Mutating an antibody against ferrous iron transport protein A

The target is ferrous iron transport protein A from Candidatus Lokiarchaeota, possibly a single domain of it: MEPKFENSLQENKKIVPLVKRLIECSTGEKLKVLRVNAGYHAKRRLANLGIIPGVQIIKRKAAPFRGPIEVIVKGSLLVIGRGLAARIIVMIEKSK

The starting antibody Fv, numbered sequentially along each chain, is: VH: DVQLQESGPSLVKPSQTLSLTCSVTGDLISFDVWSWIRKFPGNRLEYMGFVFQNGSAYYNPSLKSRISITRDTSKNQYYLDLNSVTTEDTATYYCANFEAIYWGQGTLVTVSA VL: DIVLTQSPATLSVTPGNSVSLSCRASQSISSNLHWYQQKSHESPRLLIKYASTLHSGIPSRFSGSGSGTDFTLSINSVETEDFGMYFCQQLYVLPLTFGGGTKLEIK

Structure prediction before any mutation:
Amino acid sequence: MEPKFENSLQENKKIVPLVKRLIECSTGEKLKVLRVNAGYHAKRRLANLGIIPGVQIIKRKAAPFRGPIEVIVKGSLLVIGRGLAARIIVMIEKSK
Amino acid sequence: DVQLQESGPSLVKPSQTLSLTCSVTGDLISFDVWSWIRKFPGNRLEYMGFVFQNGSAYYNPSLKSRISITRDTSKNQYYLDLNSVTTEDTATYYCANFEAIYWGQGTLVTVSA
Amino acid sequence: DIVLTQSPATLSVTPGNSVSLSCRASQSISSNLHWYQQKSHESPRLLIKYASTLHSGIPSRFSGSGSGTDFTLSINSVETEDFGMYFCQQLYVLPLTFGGGTKLEIK
């Protein structure tokens, strides 16, 4: 493990911000939405469910047989198909 | 179609704050992440940072103590403030969305006494 | 910070010939790389998204390939309108960074 940056204030953790598609993210990761790469109607539908740029989501474990992706958005559980999850670009807000 | 237009002064004196506005038409700024990118003489591009619709921002560490990026969703605009400028901040400043699919025309800002 | 090294710095070509431009990343960036063209007195124009996806409205003579650390922009049968600067950009690790550019000029 090789931390790149350190900050001693409050034992601050090193943040390594990565940009990934939602389908590529690990279970339990806290994510921030950057972009929805979908058509107007799909983008509107996701926005109505609270998935817009800047919103924090948490990825839940997918069903064991490549099932849909579960996420928590503003405390609510949502189920997102894998095709749509491949079109949601997120930033990973990790703590070491 | 989404269009971005930078506006602000073209000449700024050293030690002052450089302030620019990006006006976005054709989409609401709440539906993307918005950034500032600058191009120095000699063709070096620098990604300065970006802002989310809720006001949180990320700044390139090289600029962190001097930069602020803010937005006003009601005006569909977002802003750059760069403090304590020097002649090394002379560059063409572009607004762009996060993935840099859309670019403004760019505005040359010269820092000179 | 991820450093993107573009080569060659300058590439002289006769219109009608094909060229390839290189972008190498200092560490793996998966396929998270965009290619841009910038002509004199214009804003950058996106050509290729995510290493290999041609952006809407870009002529099919442009193509991109590669993943990991080695990426290539290819221009088949260069036209006079293609001369200018070409930049790569990584979108994998913050801060986002650009390559130093390749100047494509008439031979």

All structures and effects on binding here are a model's predictions, and none has been measured.

1. Q: Heavy-chain Phe52 rests against target Lys32, Leu34, Gly54 and Met91, Ser56 grazes target Lys32, and Glu99 forms a salt bridge with target Arg35. Light-chain Tyr92 shares a backbone hydrogen bond with target Val19. How would heavy-chain Phe52→Asp + Ser56→Gln + Glu99→Phe + light-chain Tyr92→Glu change the interaction?

A: It is predicted to weaken it, so the starting design stays. The model cannot place the mutant reliably. Lost aromatic packing and a lost salt bridge are plausible causes, but cannot be separated.

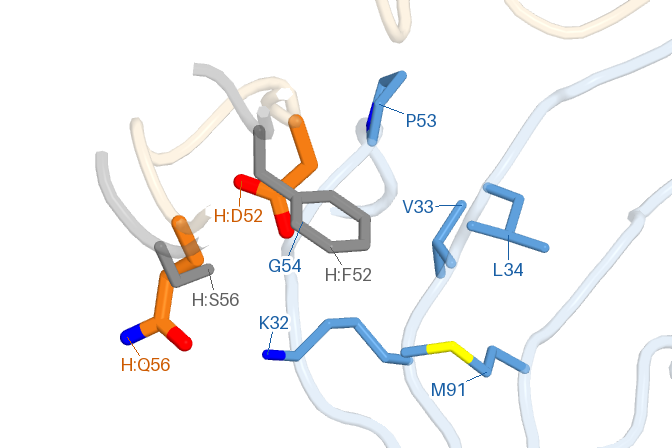
Heavy-chain Phe52→Asp + Ser56→Gln on the earlier pose near target Lys32, Leu34 and Met91, with old side chains gray, new ones orange and target residues blue. Here and below, any dashes link polar atoms that lie close in one sampled model; a bond that most other predictions lack is treated as absent in the text.

2. Q: Heavy-chain Asp32 pairs with target Arg35, Ile101 brushes it, and Phe98 joins Phe52 against target Leu34 while also covering target Val19. Does heavy-chain Asp32→Ala + Phe52→His + Phe98→Val + Ile101→Trp bind more firmly than the best design so far?

A: No, less firmly in the prediction, and it is dropped. No dependable pose emerges, perhaps because a charge pair and two phenyl rings go at once.

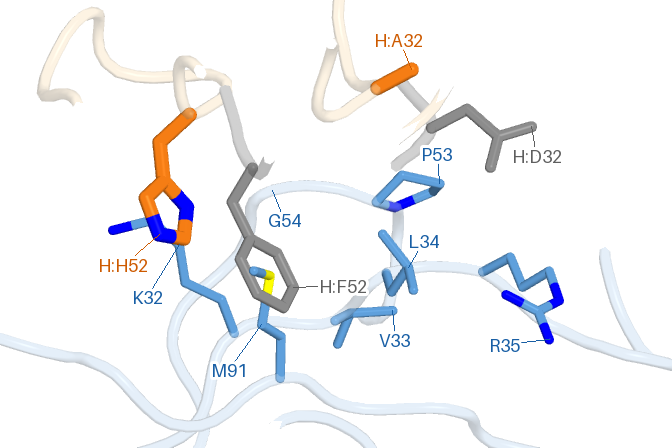
Heavy-chain Phe52→His + Asp32→Ala near target Leu34, Arg35 and Met91.

3. Q: Light-chain Val93, in CDR-L3, skims target Pro17 and Leu18. With Val93→Pro, does the binder hold on any differently?

A: Not really; predicted binding is about the same, and Val93 stays. Proline makes no lasting contact, but the pose shifts and light-chain Tyr50 meets target Val19, which may offset a small loss.

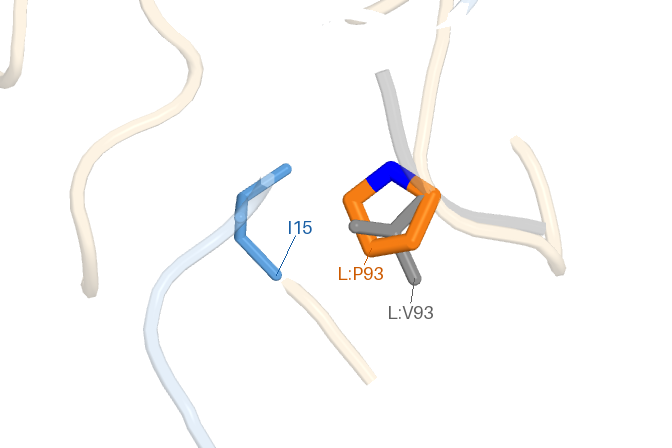
Light-chain Val93→Pro near target Ile15, with the old binder laid onto the new pose.

4. Q: Heavy-chain Asn54, in CDR-H2, only just reaches target Gly54. What would Asn54→Ser do to the interaction?

A: It is expected to weaken it, so Asn54 stays. The pose becomes uncertain, which so faint a contact does not explain.

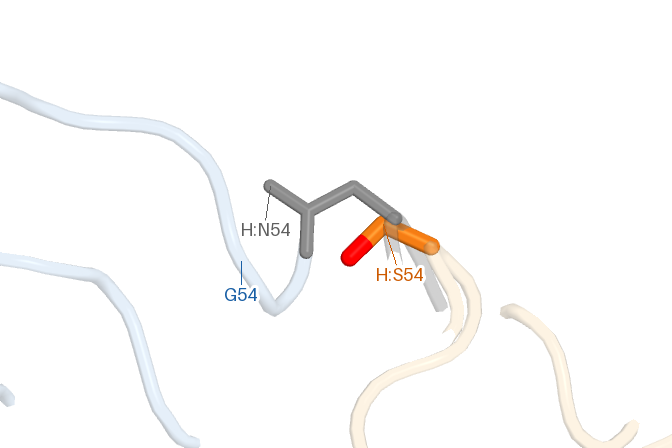
Heavy-chain Asn54→Ser beside target Gly54.

5. Q: Heavy-chain Phe31 grazes target Ala47 and Pro53, Ser56 grazes target Lys32, and Asp32 and Glu99 both pair with target Arg35. Is the target held more firmly with heavy-chain Phe31→Val + Asp32→Trp + Ser56→Glu + Glu99→Tyr?

A: No, less firmly by prediction, and the mutations are discarded. The model finds no convincing placement. Removing both acidic partners of the arginine may contribute.

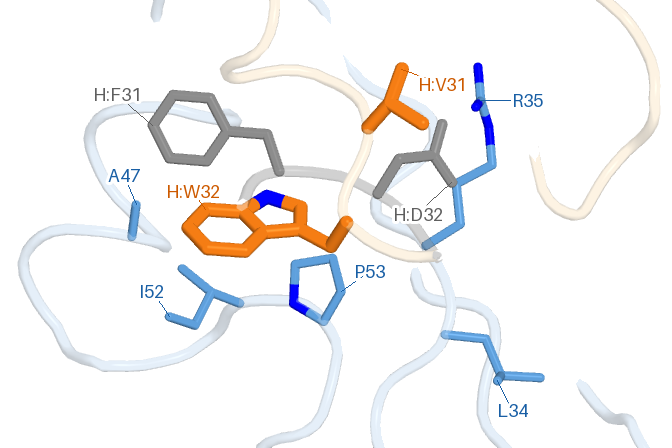
Heavy-chain Asp32→Trp + Phe31→Val on the earlier pose near target Arg35, Ala47 and Pro53.

6. Q: Heavy-chain Phe31, in CDR-H1, lies lightly against target Ala47 and Pro53. If we swap in Phe31→Leu, does the hold change?

A: Yes, the binder is predicted to lose hold, so Phe31 stays. No reliable pose remains. Leucine is also hydrophobic, which suggests that the ring's size or flatness matters.

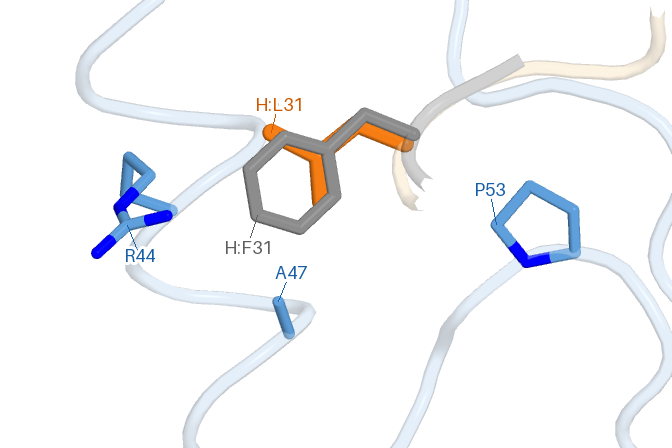
Heavy-chain Phe31→Leu near target Arg44, Ala47 and Pro53.

7. Q: Heavy-chain Phe52, in CDR-H2, covers target Lys32, Leu34, Gly54 and Met91. How would Phe52→Tyr alter binding?

A: It would weaken it, the model predicts, and is not kept. The pose is no longer trustworthy. Only a hydroxyl is added, so this largely nonpolar patch may lack the room or a polar partner for it.

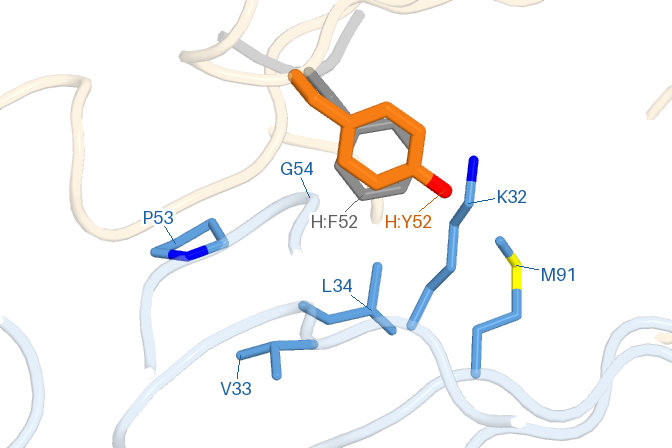
Heavy-chain Phe52→Tyr near target Lys32, Leu34, Gly54 and Met91.

8. Q: Light-chain Asn32, in CDR-L1, brushes target Val19. Does Asn32→Ile give a firmer grip than the best design so far?

A: No, predicted binding is about as firm, and Asn32 stays. Isoleucine makes no consistent contact, so the position probably contributes little in this pose.

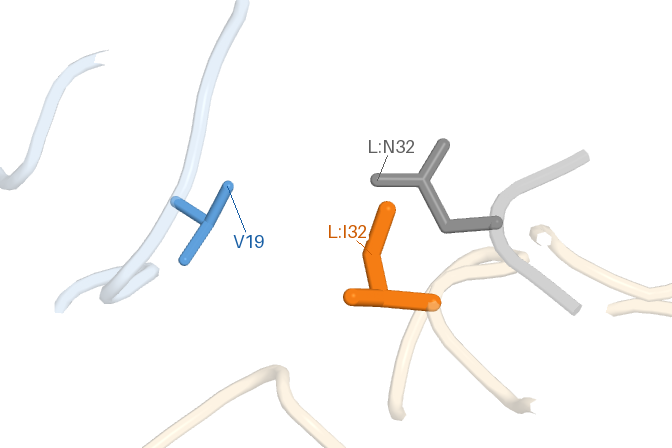
Light-chain Asn32→Ile near target Val19.

9. Q: Heavy-chain Phe52 lies across target Leu34 and Met91 and beside target Lys32 and Gly54. Does the binder hold on differently with Phe52→Glu?

A: Yes, it is expected to lose hold, and Phe52 stays. The model settles on no clear pose. Any attraction to the lysine apparently cannot replace the ring's nonpolar packing.

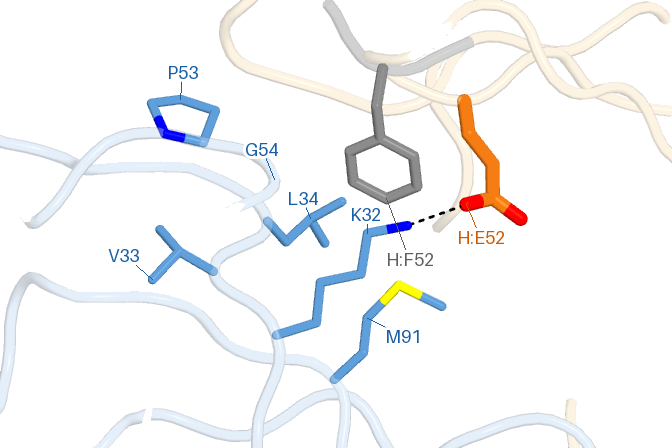
Heavy-chain Phe52→Glu near target Lys32, Leu34 and Met91.

10. Q: Heavy-chain Phe31 skims target Ala47, in a helix, and Pro53, in a loop. How would Phe31→Thr affect the interaction?

A: The prediction is weaker binding, so it is set aside. The placement is unreliable; small, polar threonine probably cannot fill the ring's space.

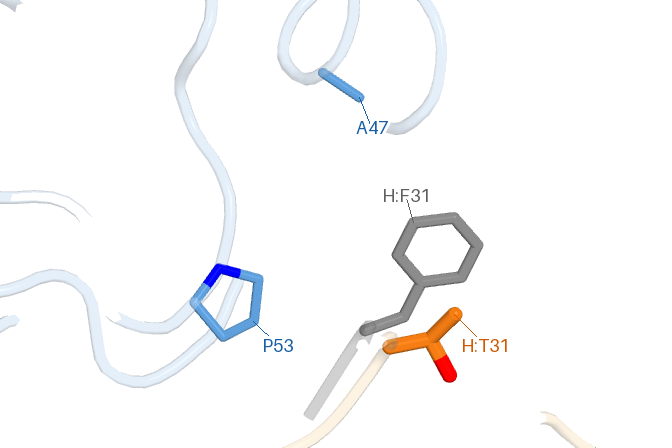
Heavy-chain Phe31→Thr near target Ala47 and Pro53.

11. Q: At the same light contact with target Ala47 and Pro53, does heavy-chain Phe31→His bind more firmly than the best design so far?

A: No, less firmly in the model, and it is dropped. The pose is again in doubt. A smaller, more polar ring seems a poor substitute for phenyl.

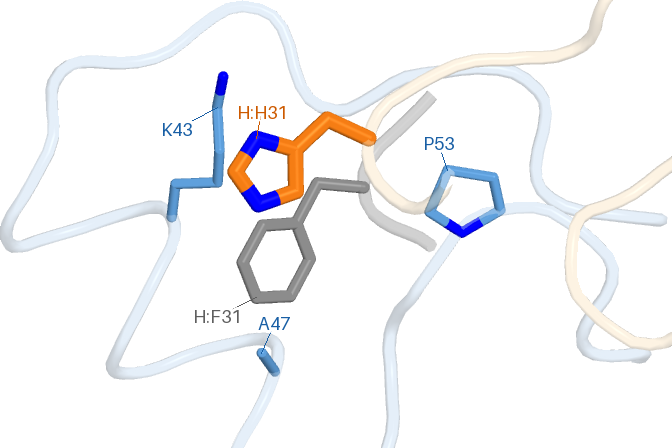
Heavy-chain Phe31→His near target Lys43, Ala47 and Pro53.

12. Q: Heavy-chain Val33, in CDR-H1, sits against Leu34 on a target strand. If we swap in Val33→Leu, is the hold any different?

A: Yes, the binder is predicted to lose hold, so Val33 stays. No credible pose is found. The longer side chain may crowd a spot suited to a compact, beta-branched one.

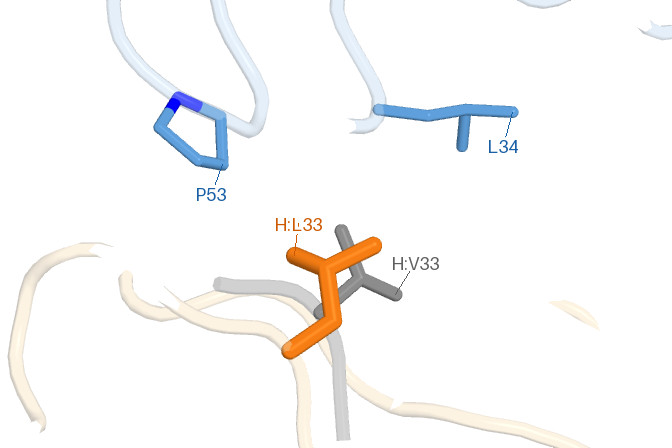
Heavy-chain Val33→Leu near target Leu34 and Pro53.

13. Q: Heavy-chain Phe31 grazes target Ala47 and Pro53. How would Phe31→Val, on its own, change the interaction?

A: It is predicted to weaken it, and the starting design stays. The pose is uncertain, as with leucine, threonine and histidine. A large hydrophobic ring seems preferred, though the faint contacts do not show why.

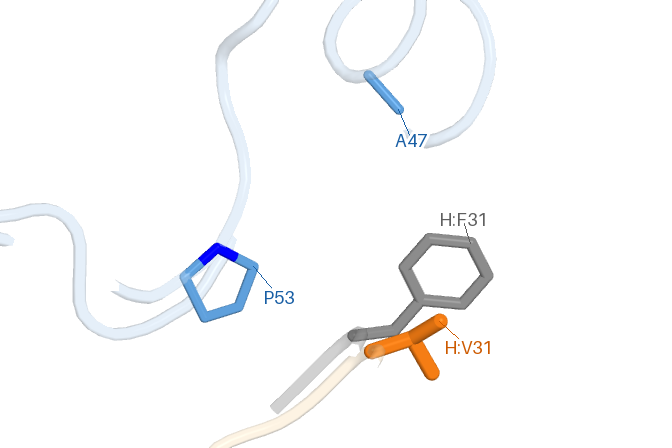
Heavy-chain Phe31→Val near target Ala47 and Pro53.

14. Q: Heavy-chain Asp32 pairs with target Arg35, Asn97 brushes it, and Val33 rests on target Leu34. Light-chain Leu94 lies against target Pro17 and Met91, with a backbone hydrogen bond to the proline. Does heavy-chain Asp32→Asn + Val33→Thr + Asn97→Tyr + light-chain Leu94→Ile bind more firmly than the best design so far?

A: Yes, far more firmly by prediction, and this becomes the best design so far. Heavy-chain Asn32 hydrogen-bonds to target Arg35, and Tyr97 lies against that arginine. Heavy-chain Thr33 keeps the packing on target Leu34 and adds a hydrogen bond to its backbone. Light-chain Ile94 keeps leucine's contacts and also reaches target Val19.

The pose shifts, bringing heavy-chain Phe50, Gln53 and Tyr58 against target Leu34, Pro53 and Met91, respectively. Threonine plausibly suits the strand by combining valine's shape with a hydroxyl, and tyrosine offers arginine a flat face, but no single mutation can be credited.

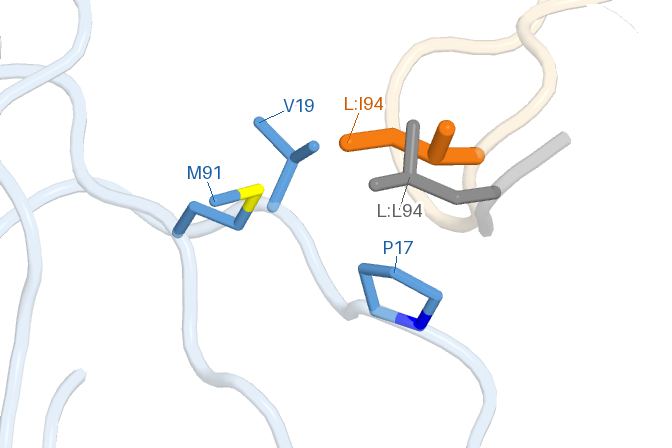
Light-chain Leu94→Ile near target Pro17, Val19 and Met91.

15. Q: Heavy-chain Ser30, in CDR-H1, just reaches target Pro53. With Ser30→Met, does the binder hold on any differently?

A: Yes, it is predicted to hold on better, and Met30 is carried forward. Methionine grazes target Ile52 as well as Pro53. A nonpolar side chain may suit that loop, but such faint contacts do not fully explain the gain.

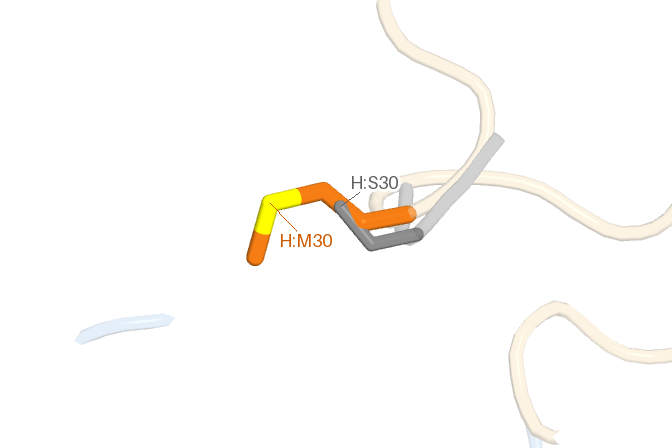
Heavy-chain Ser30→Met, with no target residue close enough to be drawn.

16. Q: Heavy-chain Phe52 now covers target Lys32, Leu34, Pro53, Gly54 and Met91, and Phe98 covers target Val19 and Leu34. Light-chain Tyr50 leans on target Arg21, and Leu96 brushes target Val19. How would heavy-chain Phe52→Asp + Phe98→Trp + light-chain Tyr50→Ile + Leu96→Val change the interaction?

A: It is expected to weaken it greatly, so none is kept. The model cannot place this design reliably. Aspartate is a likely contributor, given the result with Phe52→Glu, but is not tested alone.

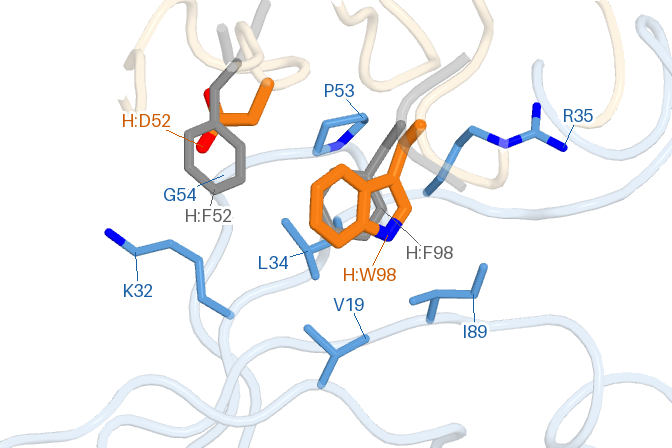
Heavy-chain Phe98→Trp + Phe52→Asp on the earlier pose near target Val19, Lys32 and Leu34.

17. Q: Heavy-chain Leu28 rests on target Tyr40. Light-chain Tyr50 meets target Arg21, Leu96 grazes target Val19, and Ile94 lies against target Pro17, Val19 and Met91, hydrogen-bonding to the proline's backbone. Is the target bound more firmly with heavy-chain Leu28→Lys + light-chain Tyr50→Phe + Ile94→Thr + Leu96→Ala?

A: No, far less firmly in the prediction, and the design is dropped. The new lysine, threonine and alanine make no lasting contact. Light-chain Phe50 keeps target Arg21 and adds Ile89, and light-chain Asn32 hydrogen-bonds to the backbone of target Val19. The lost hydrophobic contacts probably outweigh these gains.

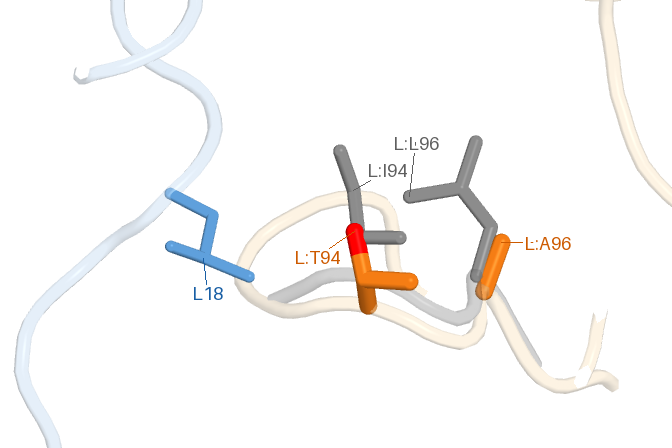
Light-chain Ile94→Thr + Leu96→Ala near target Leu18, with the old binder laid onto the new pose.

18. Q: Heavy-chain Phe31 now nestles against target Tyr40, Lys43, Arg44 and Ala47, while Gln53 rests on target Pro53 and hydrogen-bonds to its backbone. Light-chain Ser30 has no regular contact, and Ile94 meets target Pro17, Val19 and Met91. Does heavy-chain Phe31→Tyr + Gln53→Glu + light-chain Ser30→Arg + Ile94→Leu change the hold?

A: Yes, the predicted hold is far weaker, and none is kept. Heavy-chain Tyr31 retains only target Tyr40 and Ala47, and Glu53 merely grazes target Ile52 and Pro53, without the hydrogen bond. Light-chain Arg30 brushes target Glu24, and Leu94 matches isoleucine's contacts. Heavy-chain Thr33 also loses its packing with target Leu34, and Phe52 with target Met91. The heavy-chain mutations look the likelier cause, partly because glutamate lacks glutamine's hydrogen-bond donor.

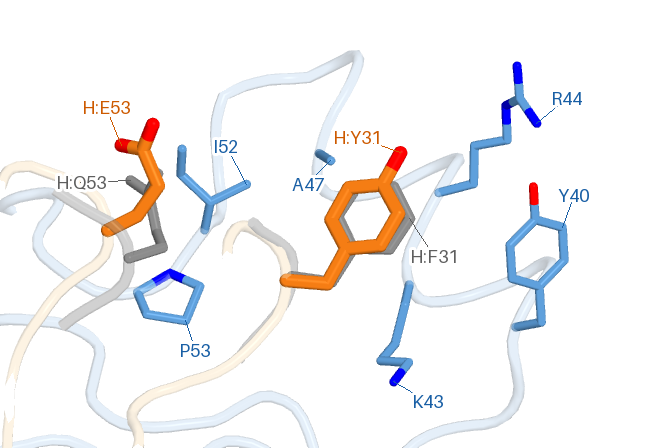
Heavy-chain Phe31→Tyr + Gln53→Glu near target Tyr40, Lys43, Arg44, Ala47 and Pro53.

The best overall is design 15, carrying heavy-chain Ser30→Met + Asp32→Asn + Val33→Thr + Asn97→Tyr + light-chain Leu94→Ile. It is predicted to bind far better than the start, with a moderately confident interface: VH: DVQLQESGPSLVKPSQTLSLTCSVTGDLIMFNTWSWIRKFPGNRLEYMGFVFQNGSAYYNPSLKSRISITRDTSKNQYYLDLNSVTTEDTATYYCAYFEAIYWGQGTLVTVSA VL: DIVLTQSPATLSVTPGNSVSLSCRASQSISSNLHWYQQKSHESPRLLIKYASTLHSGIPSRFSGSGSGTDFTLSINSVETEDFGMYFCQQLYVIPLTFGGGTKLEIK

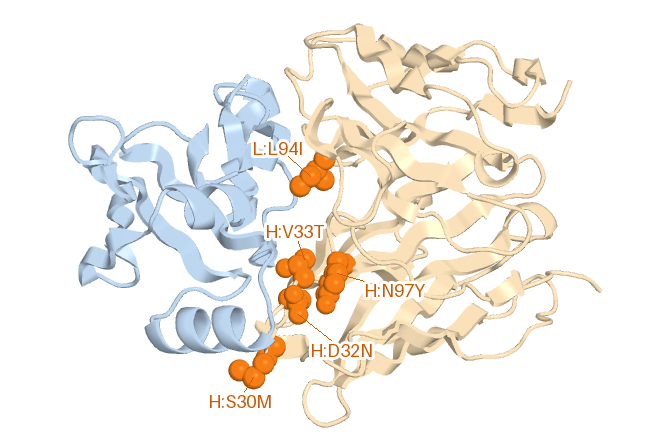
The final complex, with the target pale blue, the binder pale orange and side chains that differ from the start as orange spheres.

The predictions favor nonpolar cover for the target's strands around Val19, Leu34 and Met91. Heavy-chain Phe52 is central, supported by Phe50, Tyr58 and Phe98, with a compact, beta-branched Thr33 bonding to the target backbone. Light-chain Tyr92 and a hydrophobic Ile94 add backbone hydrogen bonds to target Val19 and Pro17.

Target Arg35 appears to suit a mix of charge, hydrogen bonding and aromatic packing, from heavy-chain Glu99, Asn32 and Tyr97. The target helix from Tyr40 to Ala47 takes heavy-chain Phe31 and Leu28, with Asp27 forming a salt bridge to target Lys43. Near target Pro53, the favored heavy-chain residues are neutral Gln53 and nonpolar Met30.

On the heavy chain, the predictions argue against replacing Phe31 with smaller residues, putting a charge or hydroxyl at 52, using leucine at 33, or using serine at 54. Glutamate at heavy-chain 53 and threonine at light-chain 94 are also suspect, though each is tested only alongside other mutations.